Substitutions in a minibinder against flavodoxin

The target was flavodoxin from Micrococcales.

Target sequence: MDVAVVYETHYGQTRAVAEAIAEGAREAGAEATVMEVGEATPDVVRSADLIVVGAPTHVLSMSRHWTRGRAHPAEVGTQGDIPDGVREWLATLPAVEGEWHAAAFDTHLPSPLSGGATHGIARGLRRHGFTLVGEPERFTVEEVEGPLRTGERERARAWGEDLARRAAQPQL

Starting binder sequence: NRFSEAERDELDDFAYNLQFIIRYLRDNNDTEENRRLLREAERLRDMIRRGEINADEALRMIRELIRLIEQQ

The predicted pose of the binder on its target:
Amino acid sequence: MDVAVVYETHYGQTRAVAEAIAEGAREAGAEATVMEVGEATPDVVRSADLIVVGAPTHVLSMSRHWTRGRAHPAEVGTQGDIPDGVREWLATLPAVEGEWHAAAFDTHLPSPLSGGATHGIARGLRRHGFTLVGEPERFTVEEVEGPLRTGERERARAWGEDLARRAAQPQL
Amino acid sequence: NRFSEAERDELDDFAYNLQFIIRYLRDNNDTEENRRLLREAERLRDMIRRGEINADEALRMIRELIRLIEQQ
């Protein structure tokens, strides 16, 4: 089976999680490809049996007036919705019919004020007809530029393995 | 349905993300200030869900809530 792990990242931590998810999917026997949203064309999406979509979160206090790539890393991000790159990319997805599998994840700071992106990603995927495999997952980064919290890379690998196995199972 | 699809999505995200703040305040409800902030956060979430405020208003109220939490 083919797995595409599609992500947006500002400081590399969401990429690191995406790579770990792909490693787990490969351990389950899948062909997994990791790509940033700018590389994930509709043709790539159509060829995948499972798409896994991830984005970093934004601090709630900074919504609507922020853009990606601002010069102050502690102020990077926006309200607790999905970043513009993933939002724009989700809008390009084909409307699918039948069983097309997807999963969502985010990377977030420890603060409860970090918010989350998985809800918006999951909404976008469902709107285009994808069926989510399990619950969205969240991975903690200790600071804006990292590192991932101890154990999160291993958790991401295990989750990728589980997703690939579940997506390969017959429905009945 | 008084809001555009994009504004409804934004409001839905605000309501979802308020749940993290509400959980934090419930877990830390040993001060009168946090109990007050909890009631305000729950009221805001409910107003959003009932369609009673727009996204700009919701954002301003969320920002003020966060500011008050951070002052403690």

Nothing here was measured in the lab; the structures and binding effects are all computational predictions.

The first design made D56I on binder helix 3, where the aspartate had no stable target contact. The predicted effect on binding was neutral, so the starting binder remained the baseline. The pose shifted and binder F20 met target P112, but the isoleucine found no partner, which probably explains why it mattered so little.

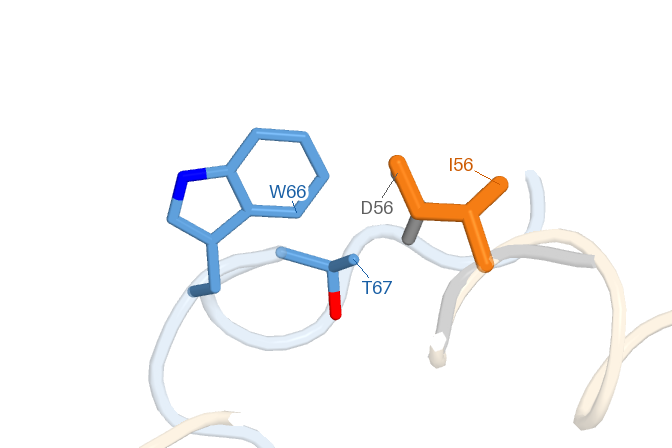
D56I near target W66 and T67, with the old binder overlaid on the new pose, the old side chain gray, the new one orange and target residues blue. The close-ups each come from a single predicted structure, whose polar contacts are dashed; only those that persist from model to model count as bonds in the text.

A6R replaced a helix 1 alanine that had no lasting contact. It was likely an improvement and became the baseline. The binder repositioned, and the arginine lay against target R87. Since both are positive, any direct benefit presumably came from the longer side chain's packing.

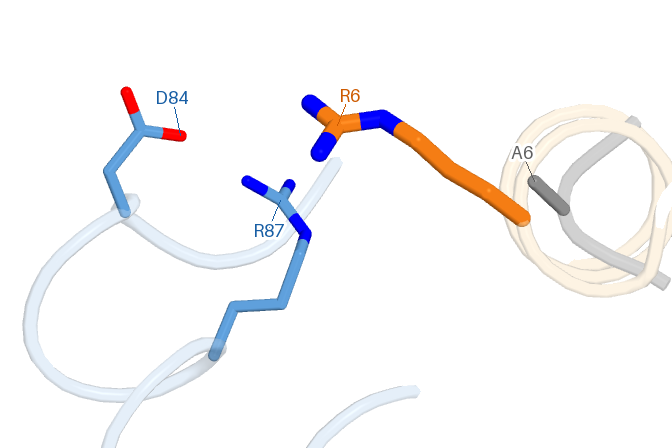
A6R beside target D84 and R87.

Next came D12Y with Y16F. Binder D12 had hydrogen-bonded to target H119 and formed a salt bridge with target R123, while binder Y16 rested on that histidine. The variant was predicted to bind much less strongly and was dropped. Both new rings touched target H119, and the tyrosine also reached R123, but the aspartate's polar bonds were gone. Packing may have been a poor replacement for them, though Y16F could share the blame.

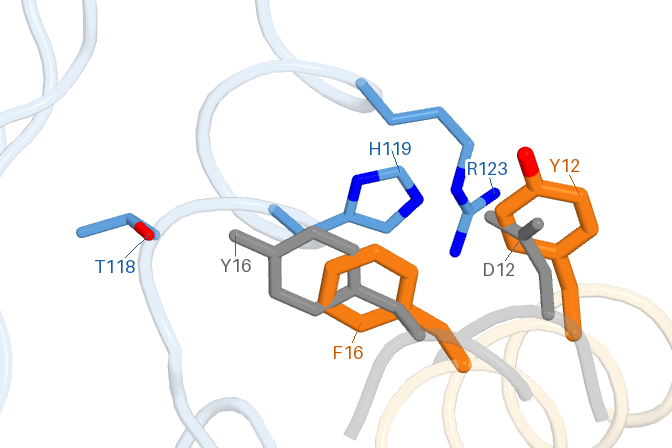
D12Y and Y16F with target T118, H119 and R123.

Let's talk about F14P with F20L. Binder F14 had leaned on target Q79, and binder F20 had grazed target P112, G115 and R138. The pair badly hurt predicted binding and was discarded. No reliable pose emerged to inspect, but proline within helix 1 could have disrupted its backbone hydrogen bonds.

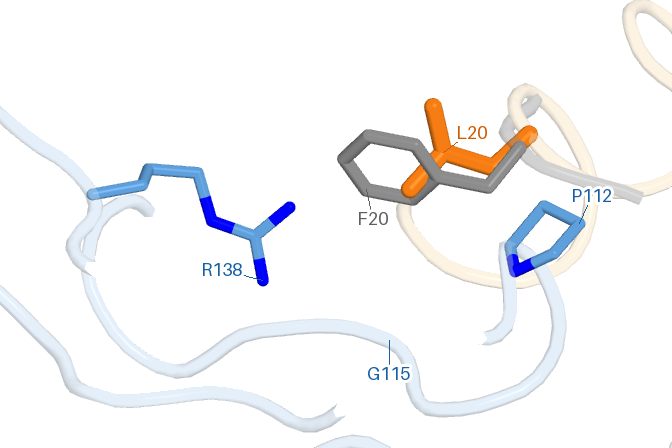
F20L overlaid on the earlier pose, with target P112, G115 and R138.

D9E lengthened an aspartate that formed salt bridges with target R123 and R127. Introducing it sharply lowered predicted affinity, so D9 stayed. In a shifted pose, the glutamate kept the R127 bridge but merely touched R123. With charge unchanged, the shorter side chain was apparently better placed to engage both arginines.

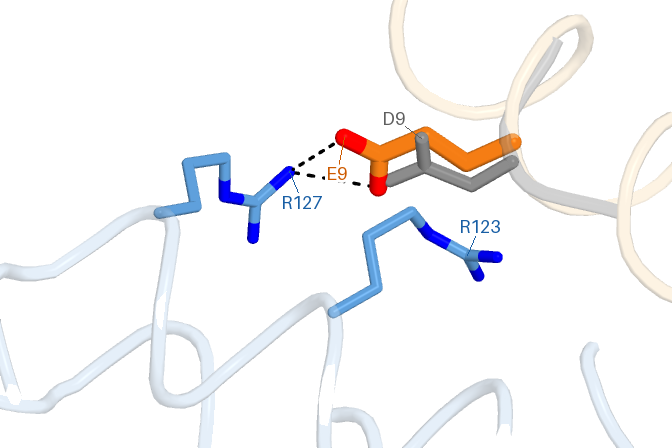
D9E with target R123 and R127.

Y16L and Q71R changed the tyrosine lying on target H119 and a helix 3 glutamine with no regular partner. Their computed effect was strongly detrimental, and neither was kept. The binder could not be placed with confidence, so it is only a guess that the histidine needed a flat ring against it.

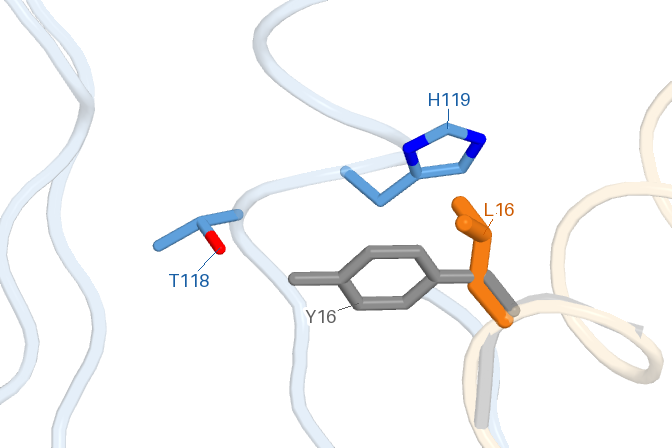
Y16L overlaid on the earlier pose, with target T118 and H119.

D13E came with F20Y. Binder D13 had touched target D81 and paired with target R123, while binder F20 only skimmed the surface. This was likely a wash, and the baseline stood. The glutamate kept its bridge and added one to target R87, but sat near the negative D81. The tyrosine settled on target G115. Attraction and repulsion may have cancelled.

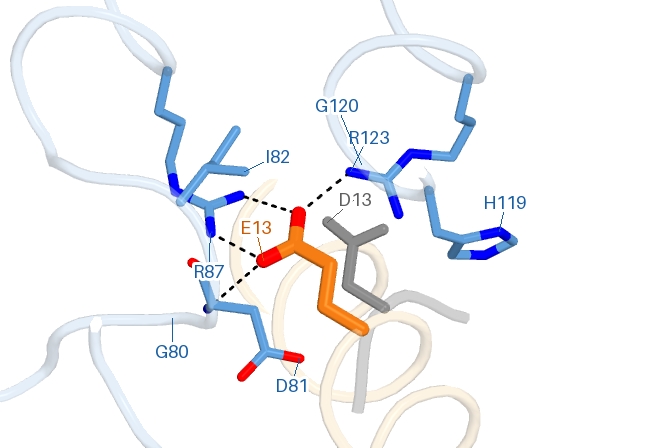
D13E among target residues including D81, R87, G120 and R123.

Y16H and I62K altered the ring on target H119 and a helix 3 isoleucine with no consistent contact. The variant was predicted to bind more strongly, and both substitutions were carried forward. The histidine kept the packing and added a hydrogen bond to H119. The lysine formed a salt bridge with target D81, which also gained a hydrogen bond from binder N17. Either substitution could explain the gain, as each supplied a complementary polar partner.

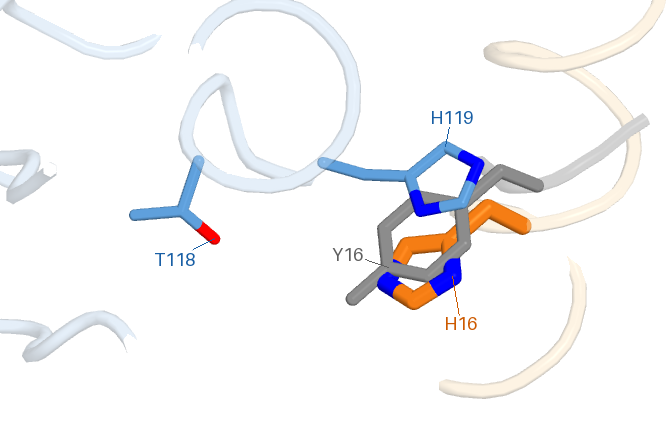
Y16H with target T118 and H119.

Now for F14Y with R63I. Binder F14 lay against target G80 and D81, and binder R63 had no stable partner. The pair helped predicted binding and joined the baseline. The tyrosine kept the same neighbors and the isoleucine only brushed target V76, which explains little. The benefit may have been indirect, since binder D13 gained a salt bridge to target R87 and binder D9 a backbone hydrogen bond to target R123.

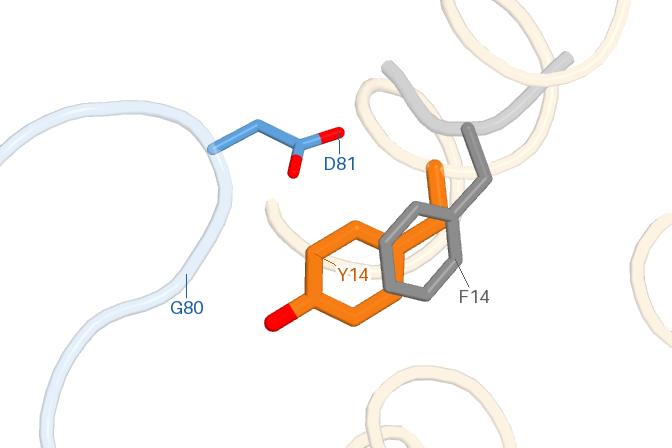
F14Y with target G80 and D81.

N17E was paired with E70Y. Binder N17 had hydrogen-bonded to target D81 and the target G116 backbone, while binder E70 touched target H65. Introducing them greatly lowered modelled affinity, leaving the baseline unchanged. The pose moved, the tyrosine met target L113, and the glutamate made neither hydrogen bond. A carboxylate cannot donate hydrogen bonds as an amide does, and it was probably unwelcome near D81.

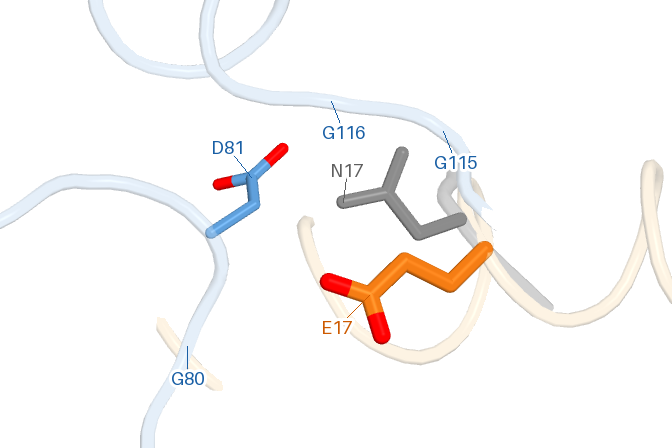
N17E with target G80, D81, G115 and G116.

I66V and E70R changed helix 3 residues resting on target M62 and H65, respectively. The predicted effect was favorable, and both were kept. As the binder shifted, the valine met target Q79 and the arginine hydrogen-bonded to the target V76 backbone. Binder N17 also gained hydrogen bonds to target Q79 and G80, suggesting a better fit along that loop.

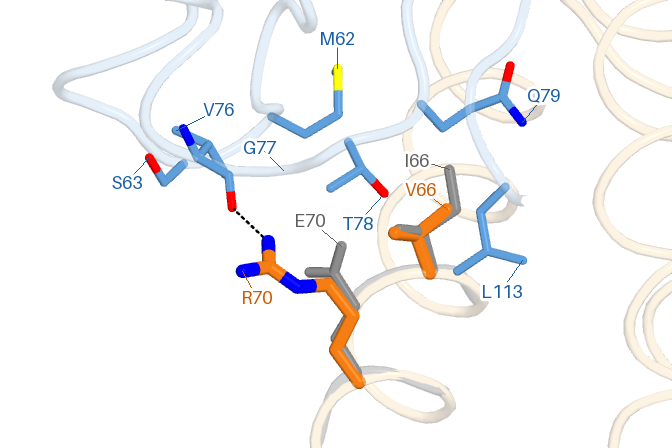
I66V and E70R with target residues including M62, V76 and Q79.

D9E with F20P altered the aspartate bridging target R123 and R127 and the ring now resting on target G115. This was likely a major setback and was not retained. The glutamate bridged target R87 and R127 but lost the R123 bridge, and the proline scarcely reached target P112. The altered charge pairing and a strained helix could both have contributed.

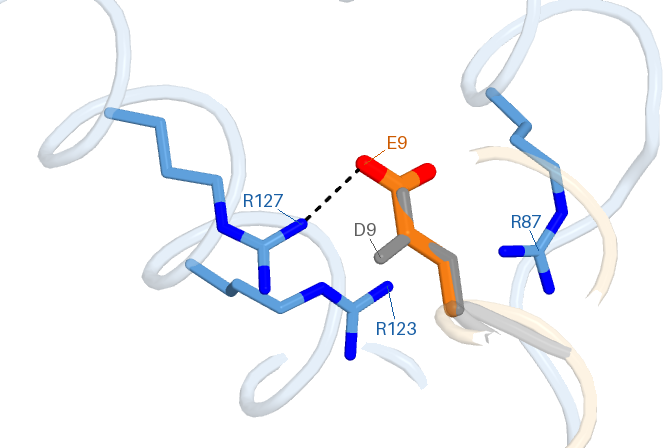
D9E with target R87, R123 and R127.

N17Q came with I63R. Binder N17 had hydrogen-bonded to target Q79, G80, D81 and G116, and binder I63 now sat on target M62. The variant was predicted to bind far less strongly and was set aside. In a shifted pose, the glutamine bonded to the backbone of target G77 and L113, while the arginine touched target T78 and bonded to Q79. These contacts apparently could not replace the asparagine's network, the hydrophobic packing, or both.

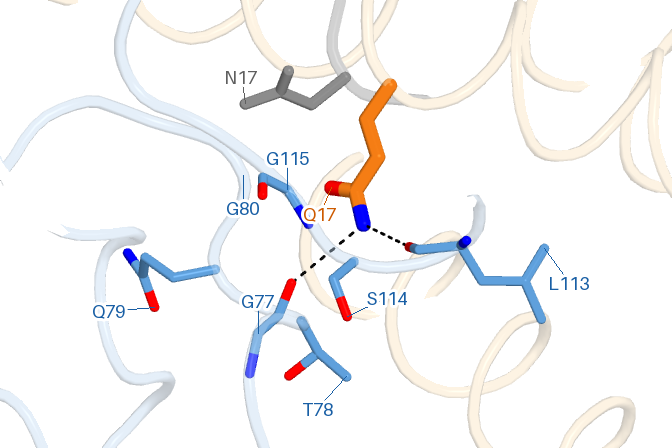
N17Q with target residues including G77, Q79, L113 and G115.

Let's talk about E5Q, at a glutamate that lay against target R127 and formed a salt bridge with it. It hurt predicted binding, so E5 stayed. The similarly sized glutamine preserved the packing but lost the bridge, which points to the charge as the useful feature.

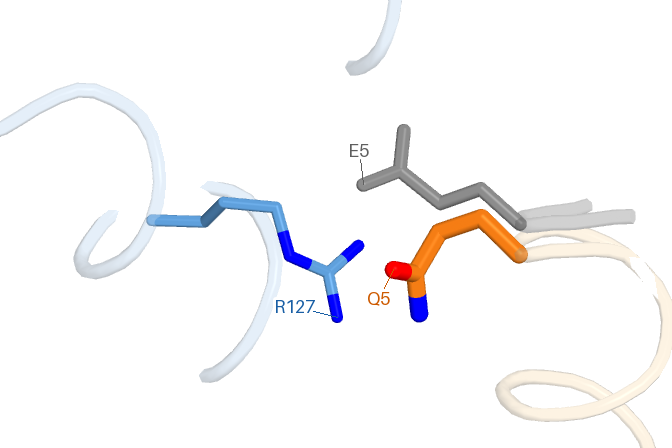
E5Q beside target R127.

F20Y and K62Y replaced the ring on target G115 and the lysine that touched target Q79 and paired with D81. Introducing them lowered expected affinity steeply, and both were dropped. The pose shifted, and binder Y20 hydrogen-bonded to target R138, but binder Y62 held no contact. Binder R6 also lost salt bridges to target D84 and E88. F20Y had appeared in a neutral pair earlier, making loss of the lysine the likelier cause.

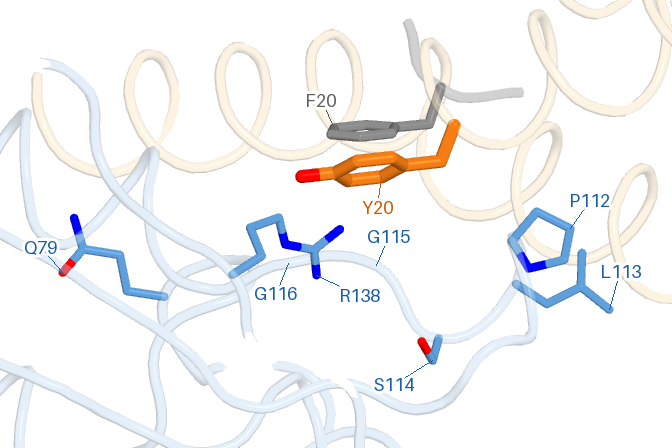
F20Y with target residues including P112, G115 and R138.

D9E with L59D changed the aspartate between target R123 and R127 and a leucine lying on target M62. The computed effect was strongly detrimental, and the baseline held. The glutamate again lost the R123 bridge, while the new aspartate only grazed target S63. Giving up hydrophobic packing may have added to the cost seen with D9E alone.

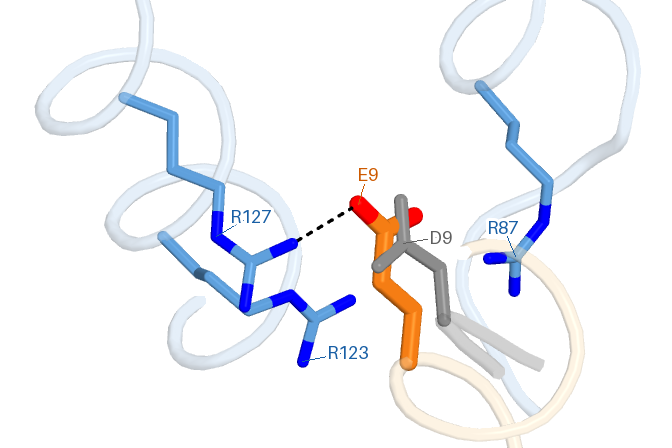
D9E alongside target R87, R123 and R127.

The best design carried A6R, F14Y, Y16H, I62K, R63I, I66V and E70R. It was predicted to bind far better than the starting binder, with a confidently modelled interface.

Final binder sequence: NRFSERERDELDDYAHNLQFIIRYLRDNNDTEENRRLLREAERLRDMIRRGEINADEALRMKIELVRLIRQQ

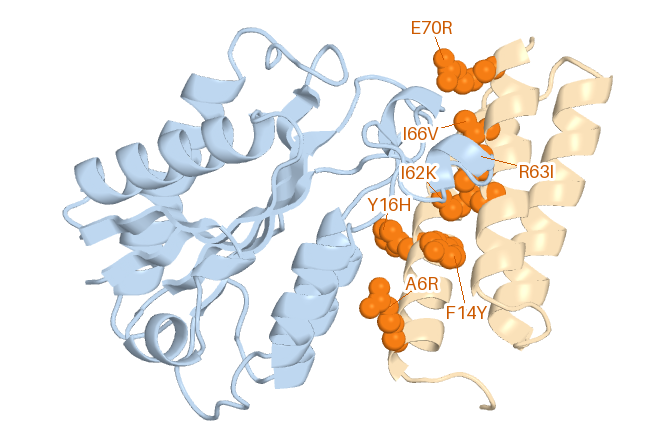
The final complex, with the target pale blue, the binder pale orange and side chains that differ from the start as orange spheres.

Against this target, the predictions favored an acidic face on binder helix 1, with E5, D9, D12 and D13 meeting target R87, R123 and R127. Single substitutions gave the clearest evidence: negative charge at position 5, aspartate over glutamate at 9, and arginine at 6, which eventually paired with target D84 and E88.

Paired substitutions supported the rest less directly. The predictions favored histidine at binder position 16 against target H119, asparagine at 17 between the target loops carrying D81 and G116, and aromatic rings at 14 and 20. On helix 3, they favored lysine at 62 for target D81, hydrophobic residues at 59 and 63 for target M62, and valine at 66 with arginine at 70 along target V76 to Q79. They argued against prolines in helix 1, lengthening binder D9 or N17, and trading salt bridges for aromatic bulk.